Biochemist: Here are the two sequences.

The target, a surface-adhesin protein E-like domain-containing protein from Pseudomonadota: MNKLITVILGLLLSSACYASGNWVKIMENEDAVLFLDKDSITQTQVEHVKRAELIFNNKKNAYSTVTVYEINCKSKQDHRVKISDYEKADAQGKLLGSQVINEPLEPADQRAVDLICH

The starting binder, a 122-residue nanobody: QVQLQESGGGLVQAGDSLRLSCTTSGSTPYIPYKGWFRQAPGEEREFGASINRWGYSAYADSVKGRFTISRDNAKNTVYLQMNSLKAEDTAVYYCAAVALDPGSVFEFTYYWGQGTQVTVSS

Where do they meet?

Structural biologist: Mostly on the target's strands and an adjoining helix. The binder's CDR3 lies against target Met27, Leu34, Phe56, Tyr69 and Arg80, while CDR1 and CDR2 reach target Tyr63, Asp85 and Leu96. Numbering is sequential along each chain, with no antibody scheme. All structures and binding changes here are computed, not measured in a lab.

Biochemist: What does p.Ser50Arg do in the binder's CDR2?

Structural biologist: It is expected to make a weaker binder, so the starting design remains the parent sequence. Serine hydrogen-bonds to target Asn61, whereas arginine forms a salt bridge with target Asp31 and lies against Lys60. That positive neighbour may offset the new attraction.

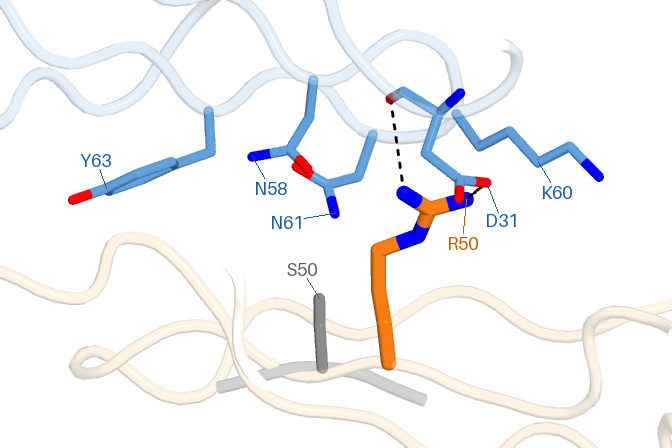
p.Ser50Arg near target Asp31, Lys60 and Asn61, with the old side chain gray, the new one orange and target residues blue. In every panel, a dashed line is a polar contact in that particular model; a bond that most other predictions lack is treated as absent in the text.

Biochemist: And p.Val105Asp, in CDR3?

Structural biologist: This too is expected to be a weaker binder. Valine rests against target Tyr69, His79 and Arg80. Aspartate pairs with that arginine but also approaches target Asp78 and Glu103, so repulsion probably outweighs the salt bridge.

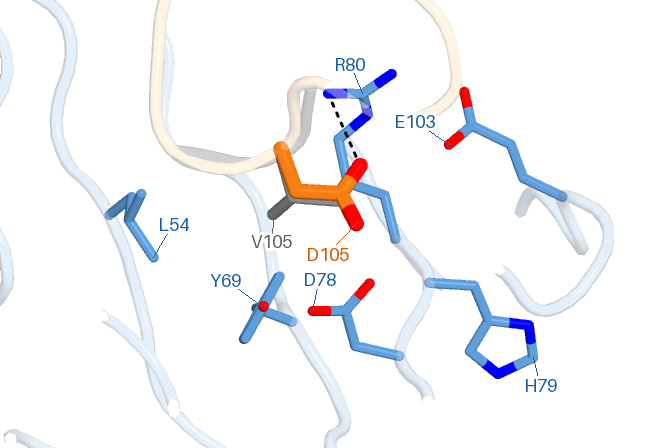
p.Val105Asp among target Tyr69, Asp78, Arg80 and Glu103.

Biochemist: What about p.Tyr30Leu + p.Tyr33Asp + p.Tyr56Trp + p.Phe108Ser?

Structural biologist: A much weaker binder is expected, and no reliable pose emerges. The three binder tyrosines originally touch target Ile83, Phe56 and Leu96, among others, and binder Phe108 covers target Met27, Leu34 and Phe56. Losing aromatic packing is a plausible cause, but the four mutations can't be separated.

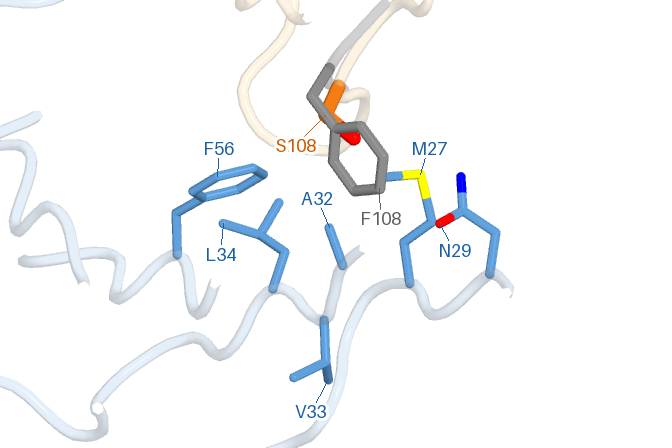
p.Phe108Ser beside target Met27, Leu34 and Phe56.

Biochemist: How does p.Pro32Ala fare, in CDR1?

Structural biologist: It is expected to be a stronger binder and becomes the parent sequence. Proline only grazes target Thr65 and Asp85, while alanine sits against target Phe56, as binder Leu100 now does too. Binder Ser50 switches its hydrogen bond from target Asn61 to Tyr63. Removing proline's rigid ring may let the loop settle closer.

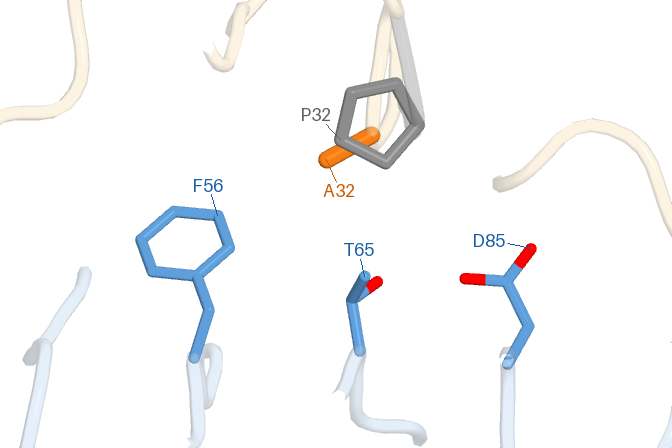
p.Pro32Ala with target Phe56, Thr65 and Asp85.

Biochemist: Now p.Phe106Tyr, in CDR3?

Structural biologist: Expect a much weaker binder. Phenylalanine nestles among target Ile26, Leu54, Tyr69 and Ala112, with a backbone hydrogen bond to Arg111. Tyrosine keeps most of the packing and bonds to target Asp78, but loses Arg111. Burying a hydroxyl means stripping away its water, a cost the new bond may not repay.

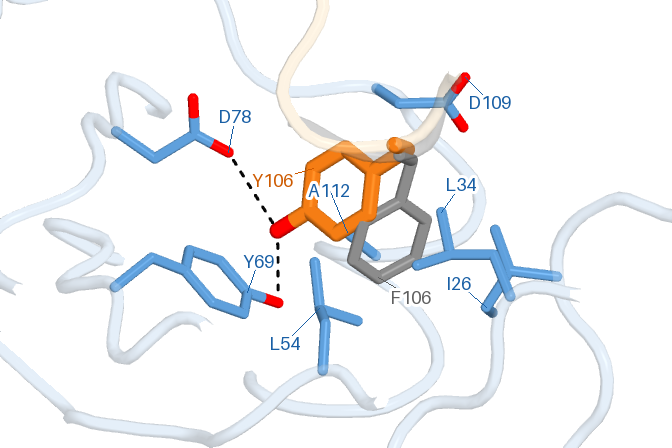
p.Phe106Tyr among target Ile26, Leu54, Tyr69 and Asp78.

Biochemist: Take p.Tyr30Glu + p.Ser50Phe + p.Glu107Trp + p.Phe108Trp.

Structural biologist: That design is expected to be a far weaker binder, and the model can't place it with confidence. In the parent sequence, binder Tyr30 and Ser50 hydrogen-bond to target Asp85 and Tyr63 respectively, while binder Glu107 and Phe108 touch target Met27. Three larger rings might crowd the interface, and glutamate might repel target Asp85.

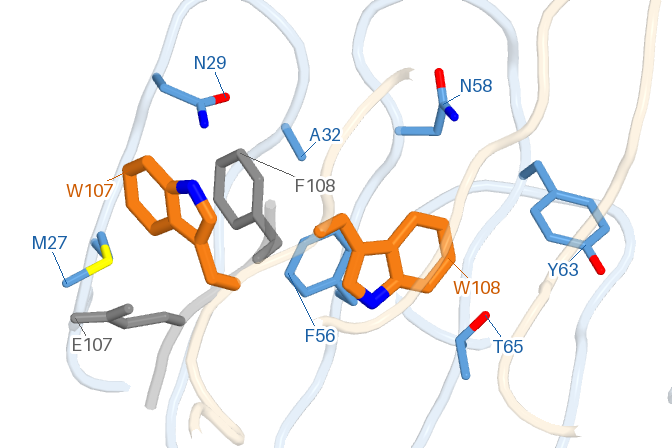
p.Phe108Trp and p.Glu107Trp near target Met27, Asn29 and Phe56.

Biochemist: And p.Ser50Val + p.Tyr59Trp, both in CDR2?

Structural biologist: Again, a much weaker binder is expected. Valine touches target Tyr63 but can't hydrogen-bond to it as serine does. Binder Tyr59 only brushes target Lys60, and tryptophan finds no lasting partner. The lost bond may matter, though either mutation could be responsible.

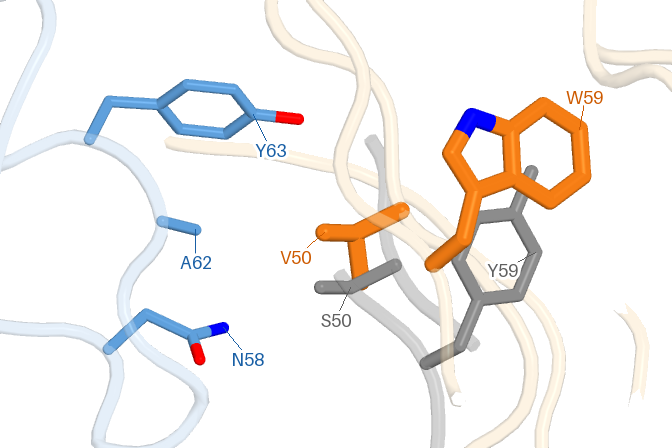
p.Ser50Val and p.Tyr59Trp near target Asn58, Ala62 and Tyr63.

Biochemist: What happens with p.Tyr33Phe + p.Trp54Tyr?

Structural biologist: The pair is expected to give a much weaker binder. In CDR1, phenylalanine keeps tyrosine's contacts with target Phe56, Asn58 and Tyr63. In CDR2, tyrosine still covers target Asp85, Leu96 and Gly97, but lacks tryptophan's hydrogen bond to Asp85. Such modest changes don't explain so large a drop.

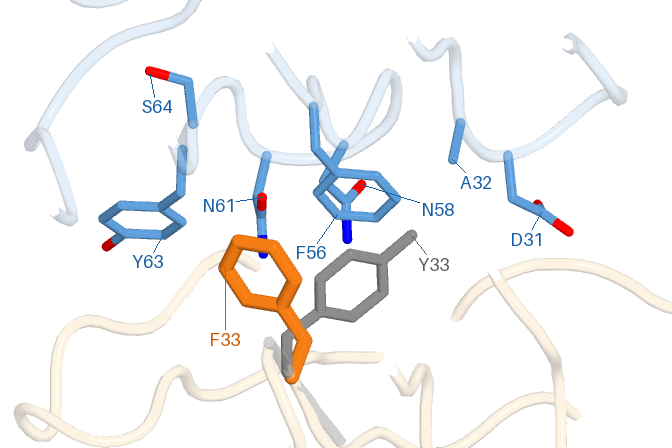
p.Tyr33Phe beside target Phe56, Asn58 and Tyr63.

Biochemist: What of p.Val98Phe, in CDR3?

Structural biologist: A far weaker binder is the expectation. Valine fits against target Phe56, but phenylalanine only skims target Ala32 and Thr65. The nanobody shifts, and its Ala32 and Tyr33 also leave target Phe56. The ring seems too big for this spot.

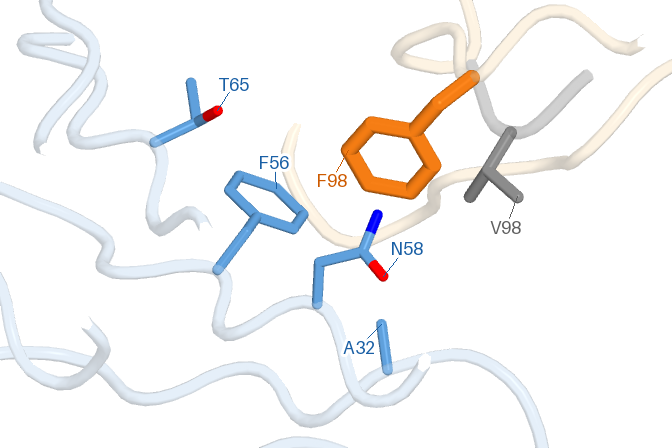
p.Val98Phe near target Ala32, Phe56 and Thr65.

Biochemist: How about p.Tyr56Arg, in CDR2?

Structural biologist: It is expected to be a much weaker binder. Like tyrosine, arginine lies against target Tyr63, Glu87 and Leu96, and it adds a salt bridge to Glu87. Those contacts don't account for the outcome.

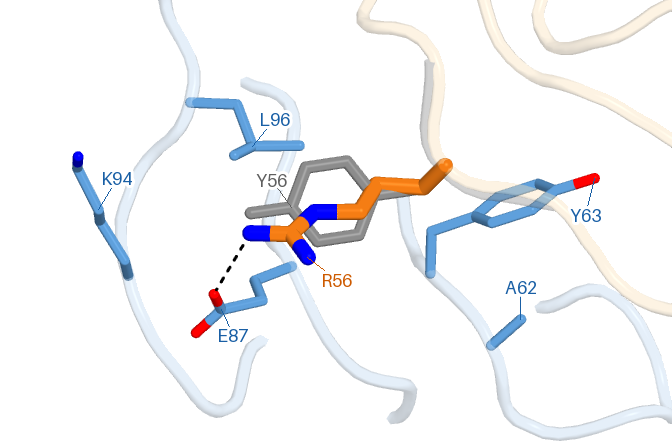
p.Tyr56Arg among target Tyr63, Glu87 and Leu96.

Biochemist: And p.Tyr33Thr + p.Tyr56Phe + p.Pro102Ile + p.Tyr110Phe?

Structural biologist: Together they are expected to make a weaker binder. Threonine gives up the steady contacts of binder Tyr33, including target Phe56. Binder Phe56 keeps target Tyr63 and Leu96 but loses Glu87. In CDR3, isoleucine loses proline's contact with target Glu103, and Phe110 trades a hydrogen bond to target Asn29 for packing on Asp31 and Ala32. No single loss can be blamed.

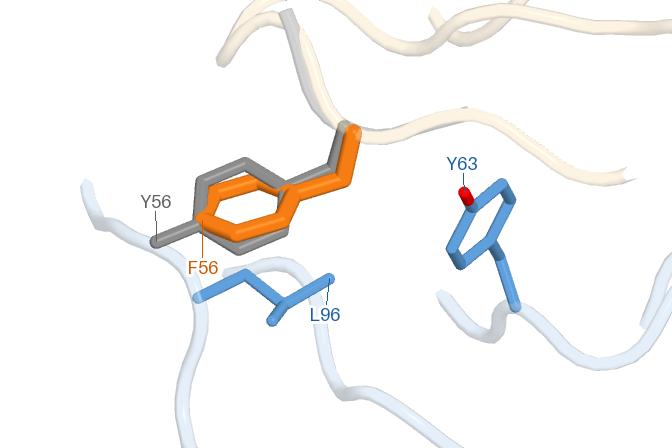
p.Tyr56Phe beside target Tyr63 and Leu96, with the old binder laid onto the new pose.

Biochemist: What does p.Asp101Gln do, in CDR3?

Structural biologist: We expect a weaker binder. Both residues hydrogen-bond to target Arg80 through their backbone, but binder Val105 loses its own bond to that arginine. Aspartate may help shape the loop, or its charge may suit the nearby arginine.

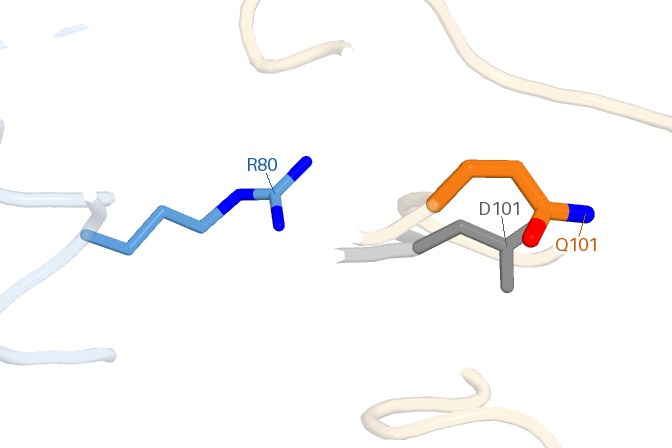
p.Asp101Gln next to target Arg80.

Biochemist: And p.Pro102Met + p.Phe106Tyr?

Structural biologist: This design is expected to be a much weaker binder. Methionine lacks proline's contact with target Glu103, and tyrosine again bonds to target Asp78 while losing Arg111. The pose moves, taking binder Ala32 and Tyr33 off target Phe56. The tyrosine alone already brings a large predicted loss, and methionine doesn't rescue it.

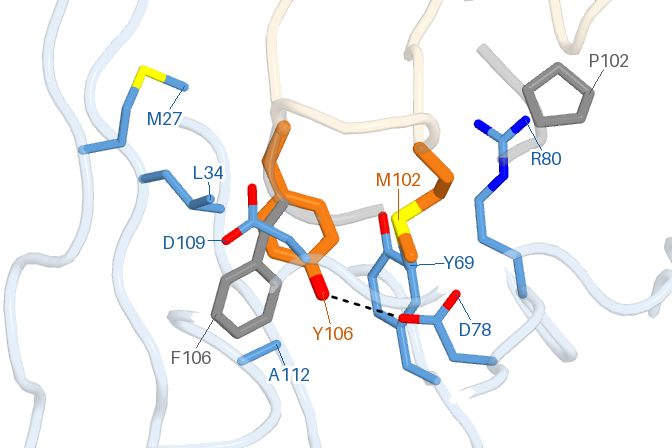
p.Phe106Tyr and p.Pro102Met near target Tyr69, Asp78 and Arg80.

Biochemist: Consider p.Ser57Met + p.Tyr59Gln + p.Phe106Gln + p.Phe108Val.

Structural biologist: They yield what is expected to be a far weaker binder, with no trustworthy pose. Binder Ser57 and Tyr59 hardly reach the target, whereas both phenylalanines pack extensively. Replacing those rings with a polar chain and a small one is the likeliest cause, though it isn't isolated.

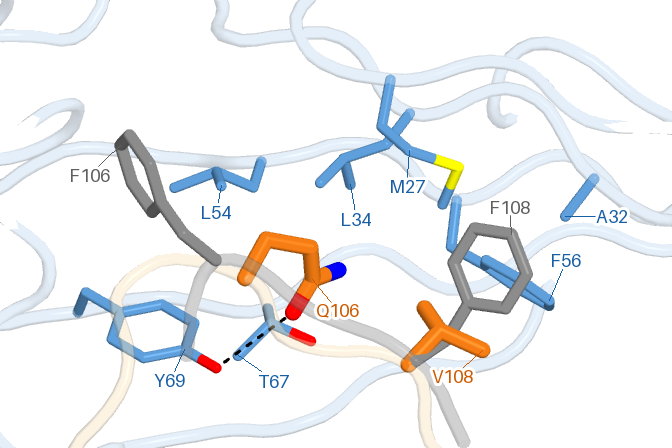
p.Phe106Gln and p.Phe108Val near target Leu34, Leu54, Phe56 and Tyr69.

Biochemist: What about p.Tyr33Val + p.Pro102Lys?

Structural biologist: Here a much weaker binder is expected. Lysine touches target Glu103 as proline does, without a salt bridge. Valine keeps target Tyr63 but falls short of Phe56 and Asn58. That reach may matter, although phenylalanine retains it and its design also fares poorly.

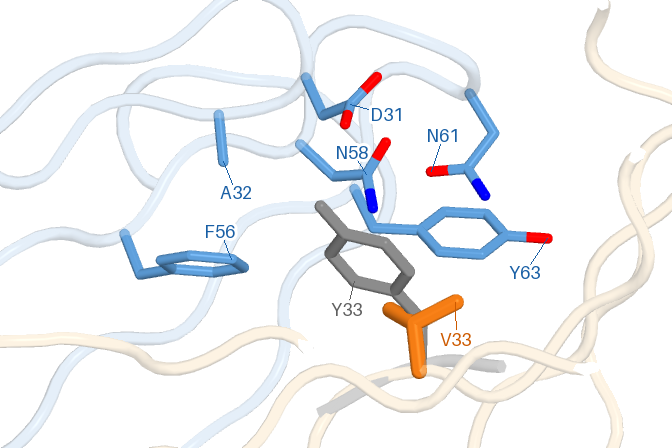
p.Tyr33Val beside target Phe56, Asn58 and Tyr63.

Biochemist: And p.Tyr56Arg + p.Gly103Lys + p.Ser104Asn + p.Tyr110Thr?

Structural biologist: This combination is expected to be a stronger binder and becomes the parent sequence. Arginine forms a salt bridge and a hydrogen bond with target Glu87. Lysine reaches target Glu106, which glycine hardly touches, and asparagine replaces serine's glancing contact at target Arg80 with a hydrogen bond to Asp109. Threonine loses tyrosine's bond to target Asn29. Since the arginine alone fares badly, the CDR3 mutations probably make the difference, perhaps by complementing the target's acidic residues.

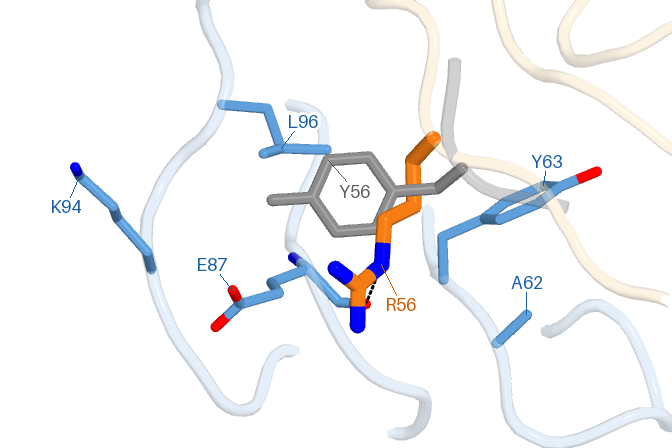
p.Tyr56Arg with target Tyr63, Glu87 and Leu96.

Biochemist: How does p.Trp54Tyr + p.Glu107Ser fare?

Structural biologist: It is expected to give a stronger binder, and both mutations join the parent sequence. Tyrosine keeps tryptophan's packing on target Asp85, Leu96 and Gly97 without the hydrogen bond. Serine gives up glutamate's packing on target Met27 and salt bridge to Arg111, but removes a negative charge beside Asp109. Binder Phe106 also regains its backbone bond to target Arg111. Less repulsion may explain the gain, though neither mutation appears alone.

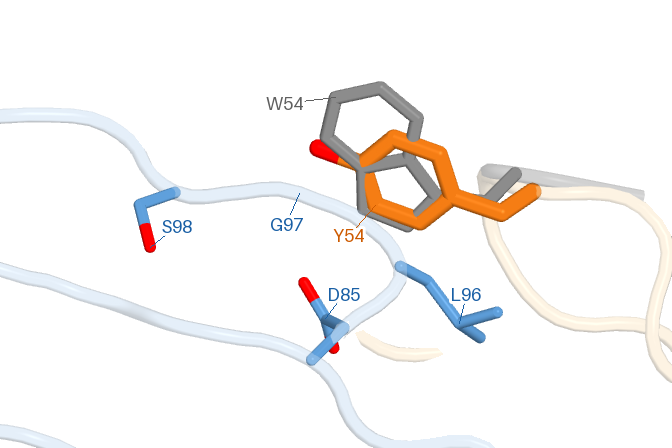
p.Trp54Tyr against target Asp85, Leu96 and Gly97.

Biochemist: And p.Phe108Tyr, in CDR3?

Structural biologist: The result is expected to be a much weaker binder. Tyrosine keeps most of phenylalanine's packing and adds hydrogen bonds to target Asn29 and the backbone of target Ala32. However, binder Ser50 and Arg56 lose their contacts with target Tyr63. Accommodating the hydroxyl may disturb the wider fit.

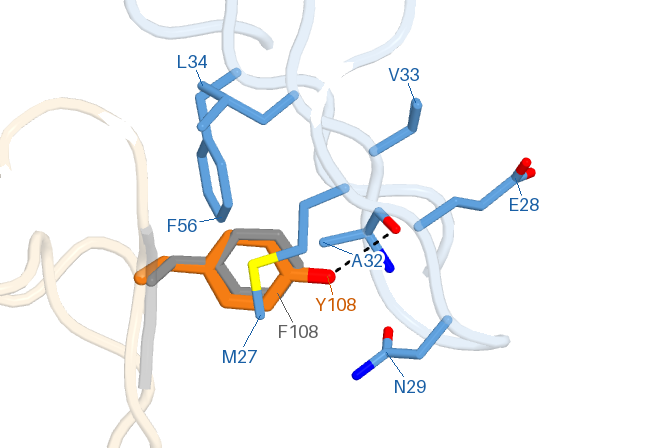
p.Phe108Tyr among target Met27, Asn29, Ala32 and Phe56.

Biochemist: Which design is best overall?

Structural biologist: The one carrying p.Pro32Ala + p.Trp54Tyr + p.Tyr56Arg + p.Gly103Lys + p.Ser104Asn + p.Glu107Ser + p.Tyr110Thr. It is expected to be a much stronger binder than the starting design, and its interface is modelled with confidence.

Its sequence: QVQLQESGGGLVQAGDSLRLSCTTSGSTPYIAYKGWFRQAPGEEREFGASINRYGRSAYADSVKGRFTISRDNAKNTVYLQMNSLKAEDTAVYYCAAVALDPKNVFSFTTYWGQGTQVTVSS

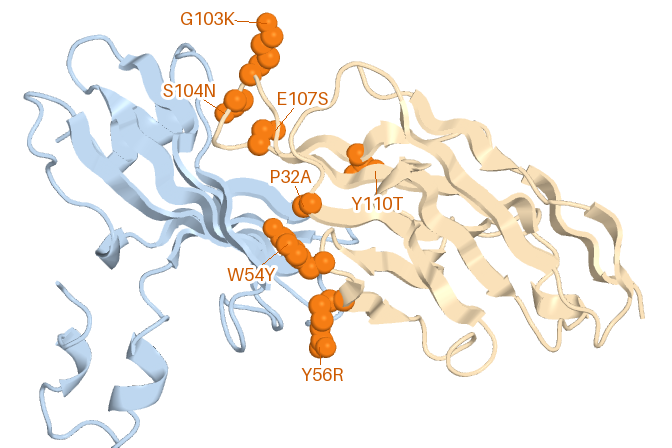
The whole final complex, with the target pale blue, the binder pale orange and side chains that differ from the start as orange spheres.

Biochemist: So what does this target want from a binder?

Structural biologist: The predictions favor phenylalanine at binder positions 106 and 108, the first against target Ile26, Leu54 and Tyr69, the second against Met27, Leu34 and Phe56. Around target Phe56 they favor compact binder residues, Ala32 and Val98, alongside Tyr33. Binder Val105 and Asp101 suit the surroundings of target Arg80, and small, polar binder Ser50 suits target Tyr63. Near the target's acidic Glu87, Glu106 and Asp109, positive or neutral polar side chains are favored, though only as combined mutations.

The predictions argue against hydroxyls on the two phenylalanines, bulk at binder positions 50 and 98, and negative charge at 105. A new salt bridge or hydrogen bond is not enough by itself, since several designs gain one and are still expected to be weaker binders.